Designing a minibinder against an SspB family protein

The target was an SspB family protein from an unclassified Sphingobium: MSDDLPDSLIPYDEIVQEALRAVVGRVLGEVQTTGGLPGAHHFYITFKTQALGVDIPRHLIERFPDEMTIVLQNKFWDLKVSDVHFEVSLTFSQVAAHLVIPFSAITAFVDPAVNFALQFQVQGDEAPEPHEAAENDAPQAVAEDGSNVVTVDFGKKK

The starting design was a 64-residue minibinder: QNPDSFMDEDEKRIYKFFKMLIKYDKKLLEELEKSGNGEATERRIRYIKHMIKRYEKQAKGYAQ

Modelled complex:
């Protein structure tokens, strides 16, 4: 019966995605303010390299034409966080690089120290099944690391 | 063919990170394929297979 409901005029999926991207912005903003990551925290951040607003050295786009992952822990500098993107300098493949990454380009944010992870929908040209799975039972399927993985999970068992 | 001897430390960490995710998802997939049947389980299996492929693609960028 719930499958017969009309499409919502309120764009809840978009609002939720924006809210989850704001979590990343808040976390990185705290790192900027304090000047580093506390304790054993470290972040794996994955983003679409050719998304609008991404600005990274050309050789990284050539090496990673679709998605690239960076690690933020100790070897970064010039972290600057705005409402729409973050900037950071780091050494990658022994070469210093300055990256500009819009939050809208981020596809995953993971902090393994506390089993915290966010996955973001890849818009447009991917297979449609991730949205369908996330609507009903998909968040519950990520049980082990997934008890702390946030893919909009209202049924987490804690 | 082990790429860890010519990568920097962060690239090795990222490669191992994806290999760990793939390992976990393959184990989950195996258990779901053995124990479950039904439409919801089949959707979970398709999603996990999709994620494994995506992680393998990402890991390749750090292997070579």
């Amino acid at each position: 019966m719930s499958d017969d409901l009309p499409d919502s005029l309120i764009p809840y999926d978009e609002i939720v995605q924006e809210a989850l991207r704001a979590v990343v912005g808040r976390v990185l903003g705290e790192v900027q303010t304090t000047g580093g990551l506390p304790g054993a925290h470290h972040f794996y951040i994955t983003f679409k390299t050719q998304a609008l607003g991404v600005d990274i050295p050309r050789h990284l786009i050539e090496r990673f034409p679709d998605e690239m992952t960076i690690v933020l822990q100790n070897k970064f500098w010039d972290l600057k966080v705005s409402d729409v993107h973050f900037e950071v300098s780091l050494t990658f493949s022994q070469v210093a690089a300055h990256l500009v990454i819009p939050f809208s380009a981020i596809t995953a944010f993971v902090d393994p120290a506390v089993n915290f992870a966010l996955q973001f929908q890849v818009q447009g040209d991917e297979a449609p099944e991730p949205h369908e799975a996330a609507e009903n039972d998909a968040p519950q399927a990520v049980a082990e690391d997934g008890s702390n993985v946030v893919t909009v999970d209202f049924g987490k068992k804690k | 063919q082990n790429p860890d001897s010519f990568m920097d430390e962060d690239e090795k960490r990222i490669y191992k990170f994806f290999k760990m995710l793939i390992k976990y998802d393959k184990k989950l997939l195996e258990e779901l394929e053995k124990s479950g049947n039904g439409e919801a389980t089949e959707r979970r299996i398709r999603y996990i297979k999709h994620m494994i492929k995506r992680y393998e693609k990402q890991a390749k960028g750090y292997a070579q």

The site lay across the target's strands, around Y44 and E67 to V71, with R63, F64 and F92 alongside. From helix 1 of the binder, I14, F17 and F18 supplied nonpolar contacts, while D10, E11 and R13 made polar ones. Helix 2 contributed binder residues R54, Y55, K57, Q58, G61 and Y62. All structures and changes in binding described here came from computation, not experiment.

Each variant was built on the baseline, meaning the best design so far, and compared with it.

1. Provided E9R, Y24L and Y62P were present, the binder's predicted hold on the target loosened greatly. Binder Y62 had rested against target F64, T69 and F92 and hydrogen-bonded to the T69 backbone, whereas E9 and Y24 in helix 1 had made little or no contact. The variant could not be placed reliably. Proline removes the ring and tends to disrupt helices, making it the likeliest cause.

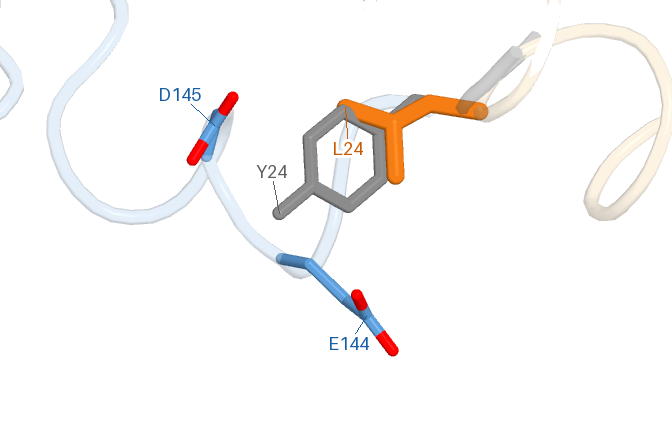
Y24L is shown near target E144 and D145 with the variant laid onto the baseline pose, the old side chain in gray, the new one in orange and target residues in blue. Each close-up shows one of several predicted models, with close polar atoms joined by dashes; the text counts only contacts that most of the models share.

2. As for R13M, I14T and N37D, the binder ended up with weaker predicted binding. Binder I14 had nestled among target Y44, T69, I70 and V71, but the smaller, more polar threonine reached only T69, which may explain the loss. Methionine replaced a hydrogen bond to target Q73 with simple packing, and binder loop position 37 stayed out of contact as the pose moved.

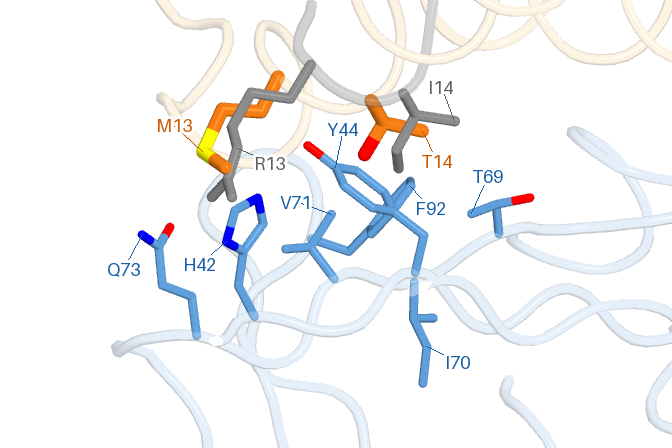
I14T and R13M are shown with target Y44, T69, I70, V71 and Q73.

3. Given R13I, R54H and Q58K, the binder was expected to bind far worse. Its R13 had hydrogen-bonded to target Q73, while its R54 and Q58 had met target E67 through a salt bridge and packing, respectively. No dependable pose emerged, but histidine, being shorter and mostly uncharged, was probably a poor substitute for arginine.

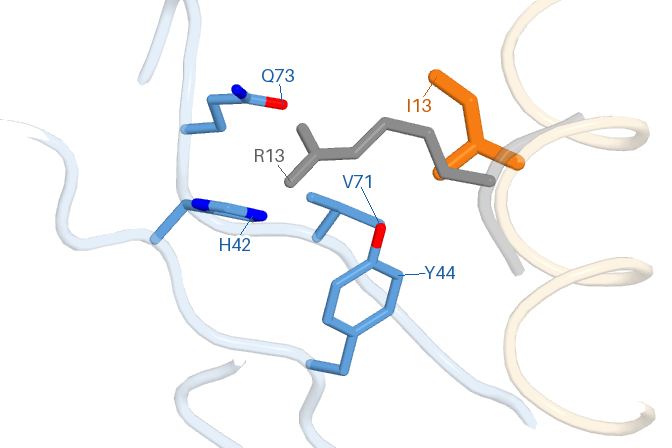
R13I is shown with target H42, Y44, V71 and Q73.

4. The variant with I14V, H50Y and Y62L gave a large loss in predicted affinity. In a shifted pose, binder V14 kept target Y44, T69 and V71 but not I70, and binder Y50 newly reached target D125, A127 and P128. Binder L62 still met target F64 but gave up T69 and F92. Losing the aromatic ring may have outweighed the added contacts.

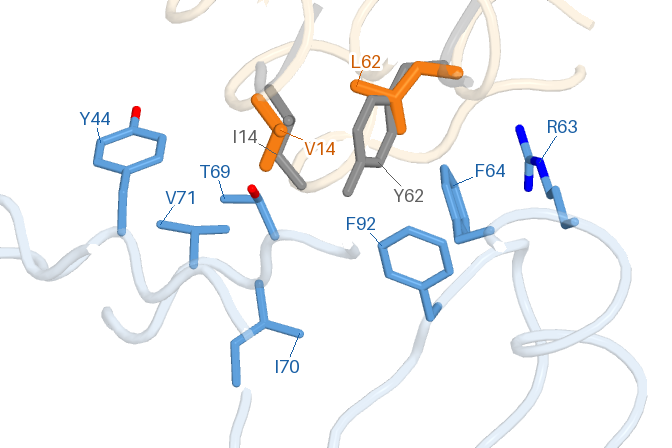
I14V and Y62L are shown with target Y44, F64, T69, I70, V71 and F92.

5. Swapping in F18N, L28A and Y62V left a much weaker binder in the model, with no trustworthy pose. Binder F18 and Y62 had both leaned on target T69, so removing their rings plausibly uncovered that strand. Binder L28 had no lasting target contact, though alanine there might have affected the binder's own packing.

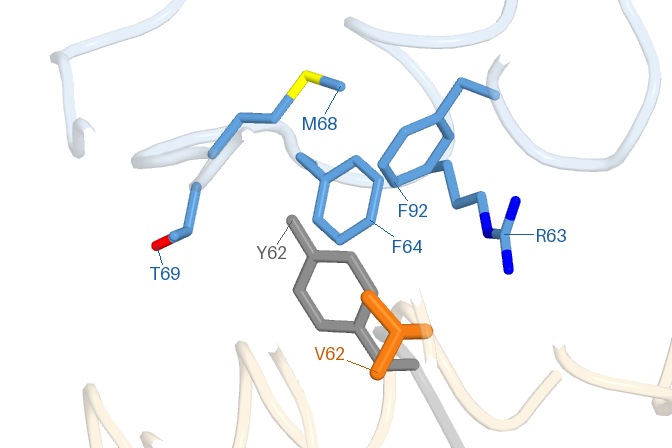
Y62V is shown with target R63, F64, T69 and F92.

6. E11Y, R13Y and Y62R were predicted to render the binder far less potent than the baseline. Binder E11 had formed a salt bridge with target R63 and a hydrogen bond with S93, and binder R13 had bonded to target Q73. The new pose was uncertain, but removing an acid and replacing a ring with arginine near target R63 probably made the charges less compatible.

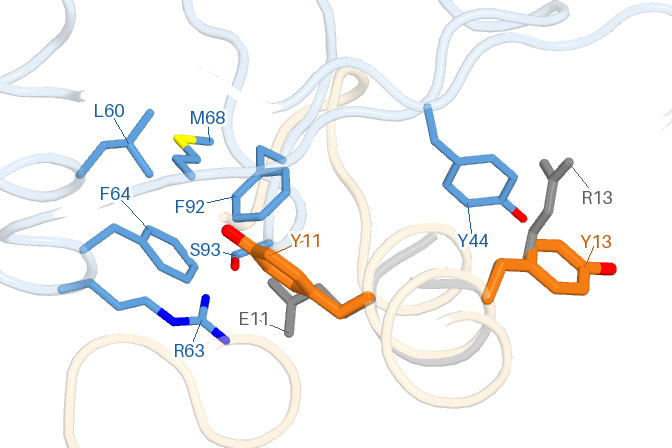
R13Y and E11Y are shown with target Y44, R63, F92 and S93, with the variant laid onto the baseline pose.

7. With R44W, K57N and Q58K present, the modelled hold loosened sharply and no clear pose remained. Binder R44 had lacked a steady partner, but its neighbours along helix 2, K57 and Q58, had engaged target D66 and E67. Asparagine could not preserve the salt bridge to D66. Q58K also appeared in variant 3, which made it suspect without isolating it.

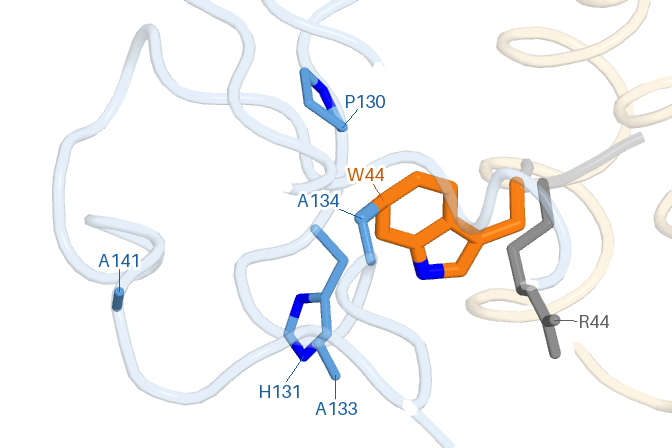
R44W is shown with target P130, H131, A133, A134 and A141.

8. As for F18V, R44Y and K57R, computed binding ended up worse. Binder V18 only grazed target T69, where phenylalanine had packed, while binder R57 preserved the salt bridge to target D66 and binder position 44 remained unengaged. The pose shifted and added hydrogen bonds elsewhere, so the contacts did not clearly explain the decline.

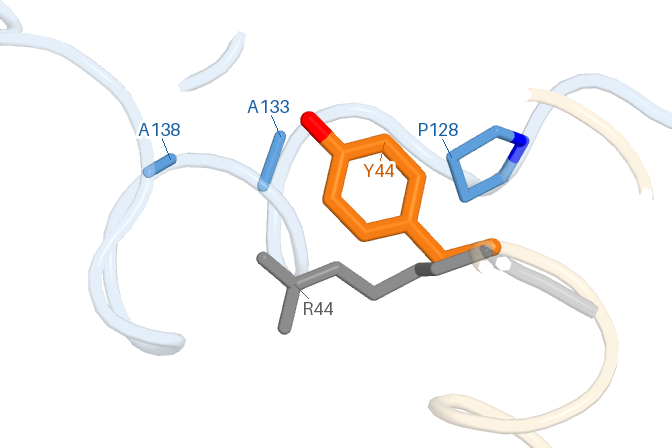
R44Y is shown with target P128, A133 and A138, with the baseline binder laid onto the new pose.

9. When given F17L, R46E and Y55W, the binder was predicted to bind much more weakly. Its F17 had lain against target Y44 and V110, its Y55 had hydrogen-bonded to target Q119, and its R46 had no regular partner. Loss of the ring beside target Y44 was a plausible cause, although there was no reliable structure to check.

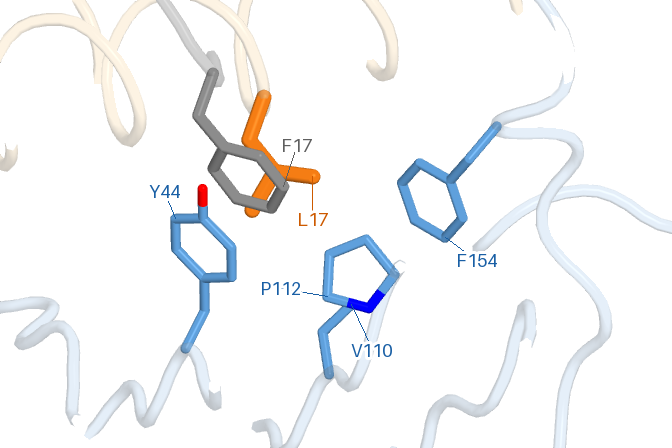
F17L is shown with target Y44, V110, P112 and F154.

10. The variant carrying D10I, L28V and R46K showed a loss in predicted affinity. Binder position 10 exchanged a salt bridge with target K75 for nonpolar contact with V71, and the pose moved. Neither of the other positions engaged the target before or after, suggesting that this edge of the site preferred a polar residue.

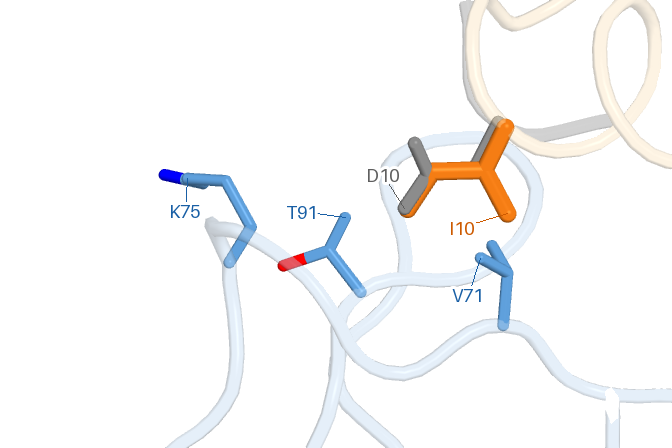
D10I is shown with target V71, K75 and T91.

11. Swapping in E11Y, Y24N and Y55S produced a weaker binder by prediction. Binder Y11 lay against target R63, F64 and F92 but lacked glutamate's salt bridge and hydrogen bond, and binder S55 fell short of target Q119. In the altered pose, a new hydrogen bond from binder N24 to the backbone of target D153 apparently did not compensate.

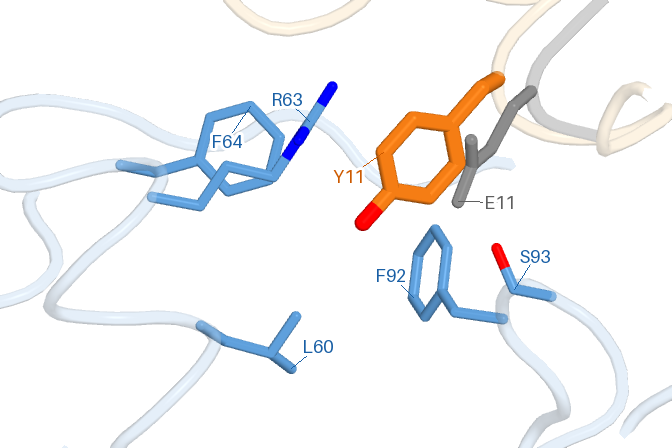
E11Y is shown with target R63, F64, F92 and S93.

12. R13F, I14R and F17A rendered the binder far less potent in the model, and its placement became unreliable. Binder I14 and F17 had covered the largely nonpolar patch around target Y44 and V71, with binder R13 bonding to target Q73 nearby. Arginine probably brought an unwelcome charge onto that patch, while alanine left part of it bare.

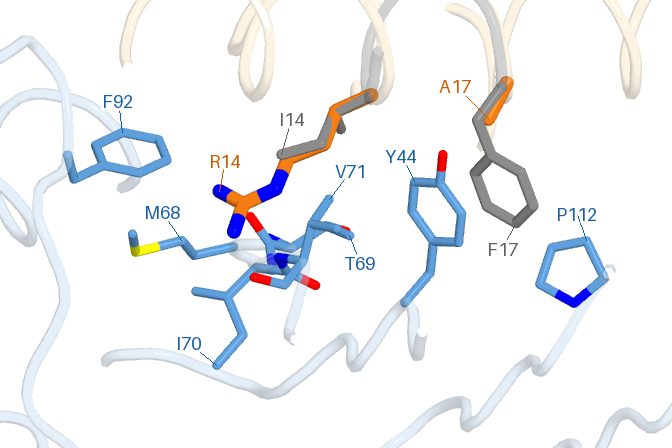
I14R and F17A are shown with target Y44, T69, I70 and V71, with the variant laid onto the baseline pose.

13. Provided I14V, F18L and E39A were present, the predicted hold tightened. Binder V14 retained target Y44, T69, I70 and V71, binder L18 now only brushed T69, and binder A39, like the glutamate before it, had no steady contact. As the pose shifted, binder Q58 took over hydrogen bonding to the target T69 backbone from Y62, which also left target F92. Smaller nonpolar side chains may have let the helices settle differently, but no single substitution could be credited. All three were carried forward as the new baseline.

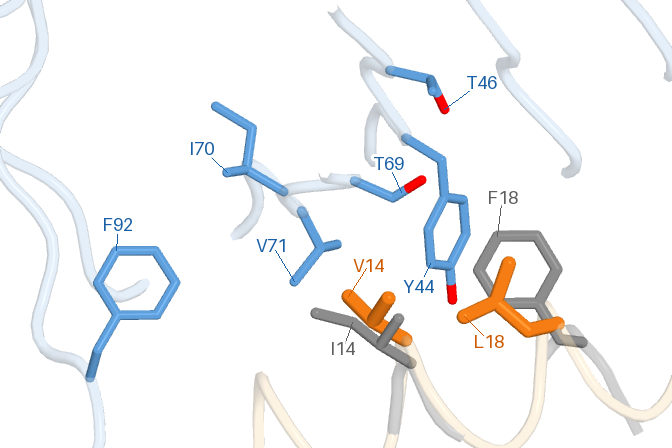
I14V and F18L are shown with target Y44, T46, T69, I70 and V71.

14. As for D10E, L18D and R44I, predicted binding ended up far worse, without a credible pose. In the baseline, binder D10 rested on target V71, while binder L18 and R44 only skimmed the target. Aspartate at position 18 was a likely culprit, since it is costly to shield from water and favors helices less than leucine does.

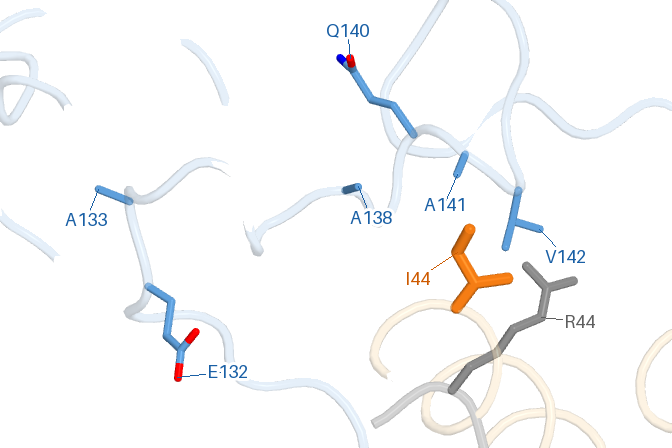
R44I is shown with target E132, Q140, A141 and V142.

15. Given E11K, L21E and R54I, the binder was expected to bind far more poorly. Its E11 had paired with target R63 and its R54 with target E67 and D125, while its L21 had no stable contact. The complex could not be modelled with confidence, but reversing one charge and deleting the other presumably broke salt bridges on both helices.

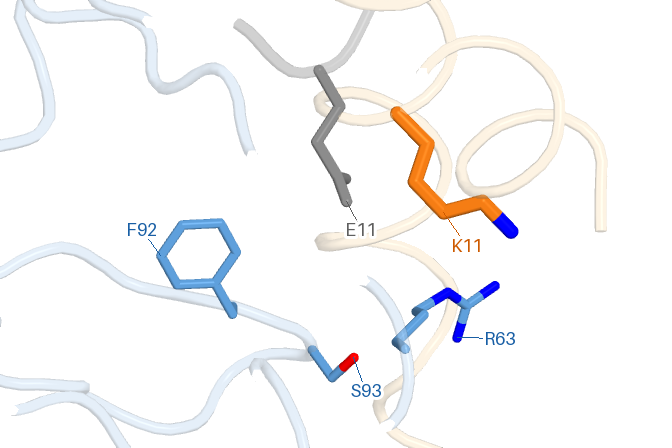
E11K is shown with target R63, F92 and S93.

16. The variant with F17H, Y55W and G61Q brought a steep loss in computed affinity. Binder H17 kept phenylalanine's partners, target Y44, V110 and F154. Binder W55 met target T46 instead of grazing Q119, and binder Q61 kept the backbone bond to target R63 while adding F64. Binder E11 lost its hydrogen bond to the target S93 backbone, but the contacts hardly accounted for so large a drop.

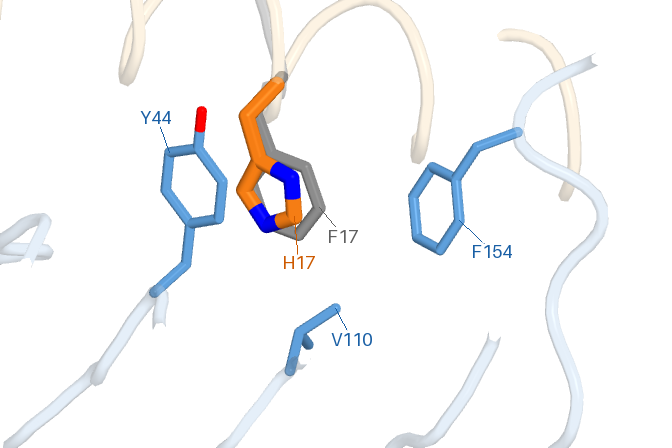
F17H is shown with target Y44, V110 and F154.

17. Swapping in R13T, F17Y and Y24R made a stronger binder by prediction. Binder T13 and Y17 both stayed on target Y44, giving up target Q73, V110 and F154, while binder position 24 remained free. The pose shifted, and binder D8 and D10 gained hydrogen bonds to target T91 and N74, respectively, although binder E11 lost a bond to target S93. This repositioning may have driven the gain, and the three substitutions entered the baseline together.

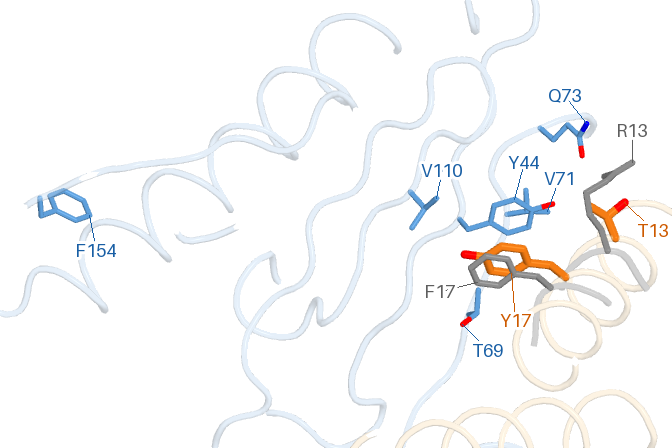
F17Y and R13T are shown with target Y44, Q73, V110 and F154.

18. F6M, H50Y and Y62F left the binder about as potent as the baseline in the model. Binder F62 stayed against target F64 but lost tyrosine's hydrogen bond to the T69 backbone. Binder Y50 picked up target A127 and P128, and loop position 6 of the binder remained marginal. The ring at position 62 seemed to matter more than its hydroxyl. The baseline was kept.

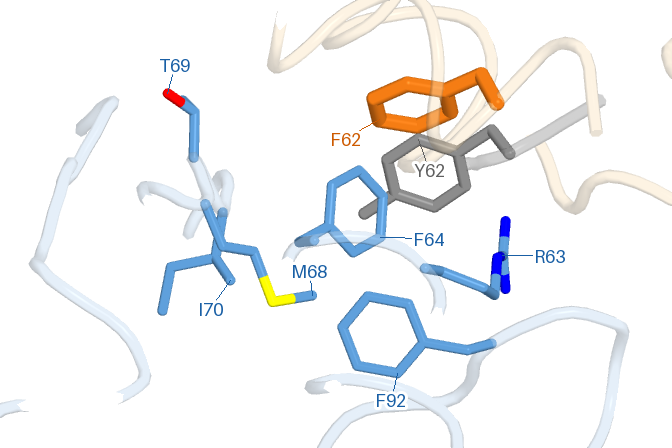
Y62F is shown with target R63, F64, T69 and F92.

19. With S35A, A59V and Y62F present, the predicted hold stayed about the same. Binder positions 35 and 59 had no persistent target contact before or after, and binder F62 again kept target F64 without bonding to T69. This supported the inference that the hydroxyl was dispensable, and the baseline was unchanged.

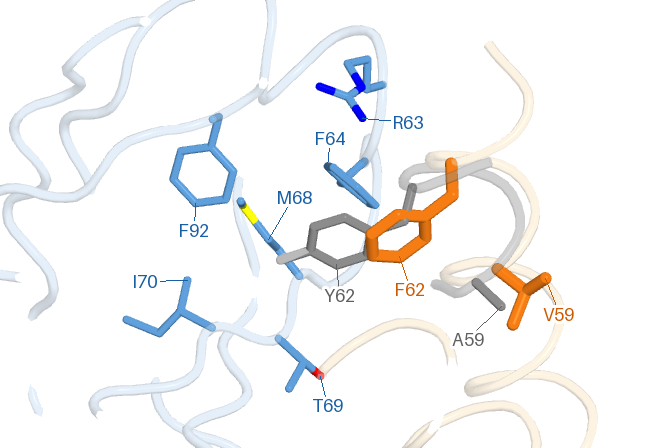
Y62F and A59V are shown with target F64, M68, T69 and F92.

The best design was variant 17, which combined R13T, I14V, F17Y, F18L, Y24R and E39A. Its interface was modelled with confidence, and it was predicted to bind far better than the start.

Its sequence was: QNPDSFMDEDEKTVYKYLKMLIKRDKKLLEELEKSGNGAATERRIRYIKHMIKRYEKQAKGYAQ

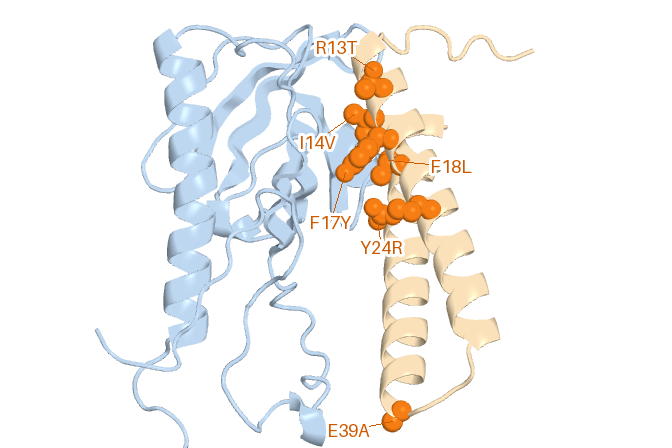
The whole final complex is shown with the target in pale blue, the binder in pale orange and side chains that differ from the start as orange spheres.

Since substitutions always came in groups, the lessons for single positions remained inferences. On helix 1, the predictions favored a compact nonpolar residue at binder position 14 against target T69, I70 and V71, and phenylalanine or tyrosine at 17 against target Y44. Threonine suited binder position 13, and leucine suited 18. Around this core they favored acidic side chains, with binder D8 meeting target T91, binder D10 meeting target N74 and K75, and binder E11 pairing with target R63.

On helix 2, the predictions favored arginine at 54 opposite target E67, glutamine at 58 to hydrogen-bond with target T69, and tyrosine or phenylalanine at 62 against target F64, with binder G61 bonding through its backbone to target R63. They disfavored variants that put polar or charged residues at binder positions 14 or 18, removed the charges at 10, 11 or 54, placed lysine at 58, or gave up the six-membered aromatic rings at 17 or 62.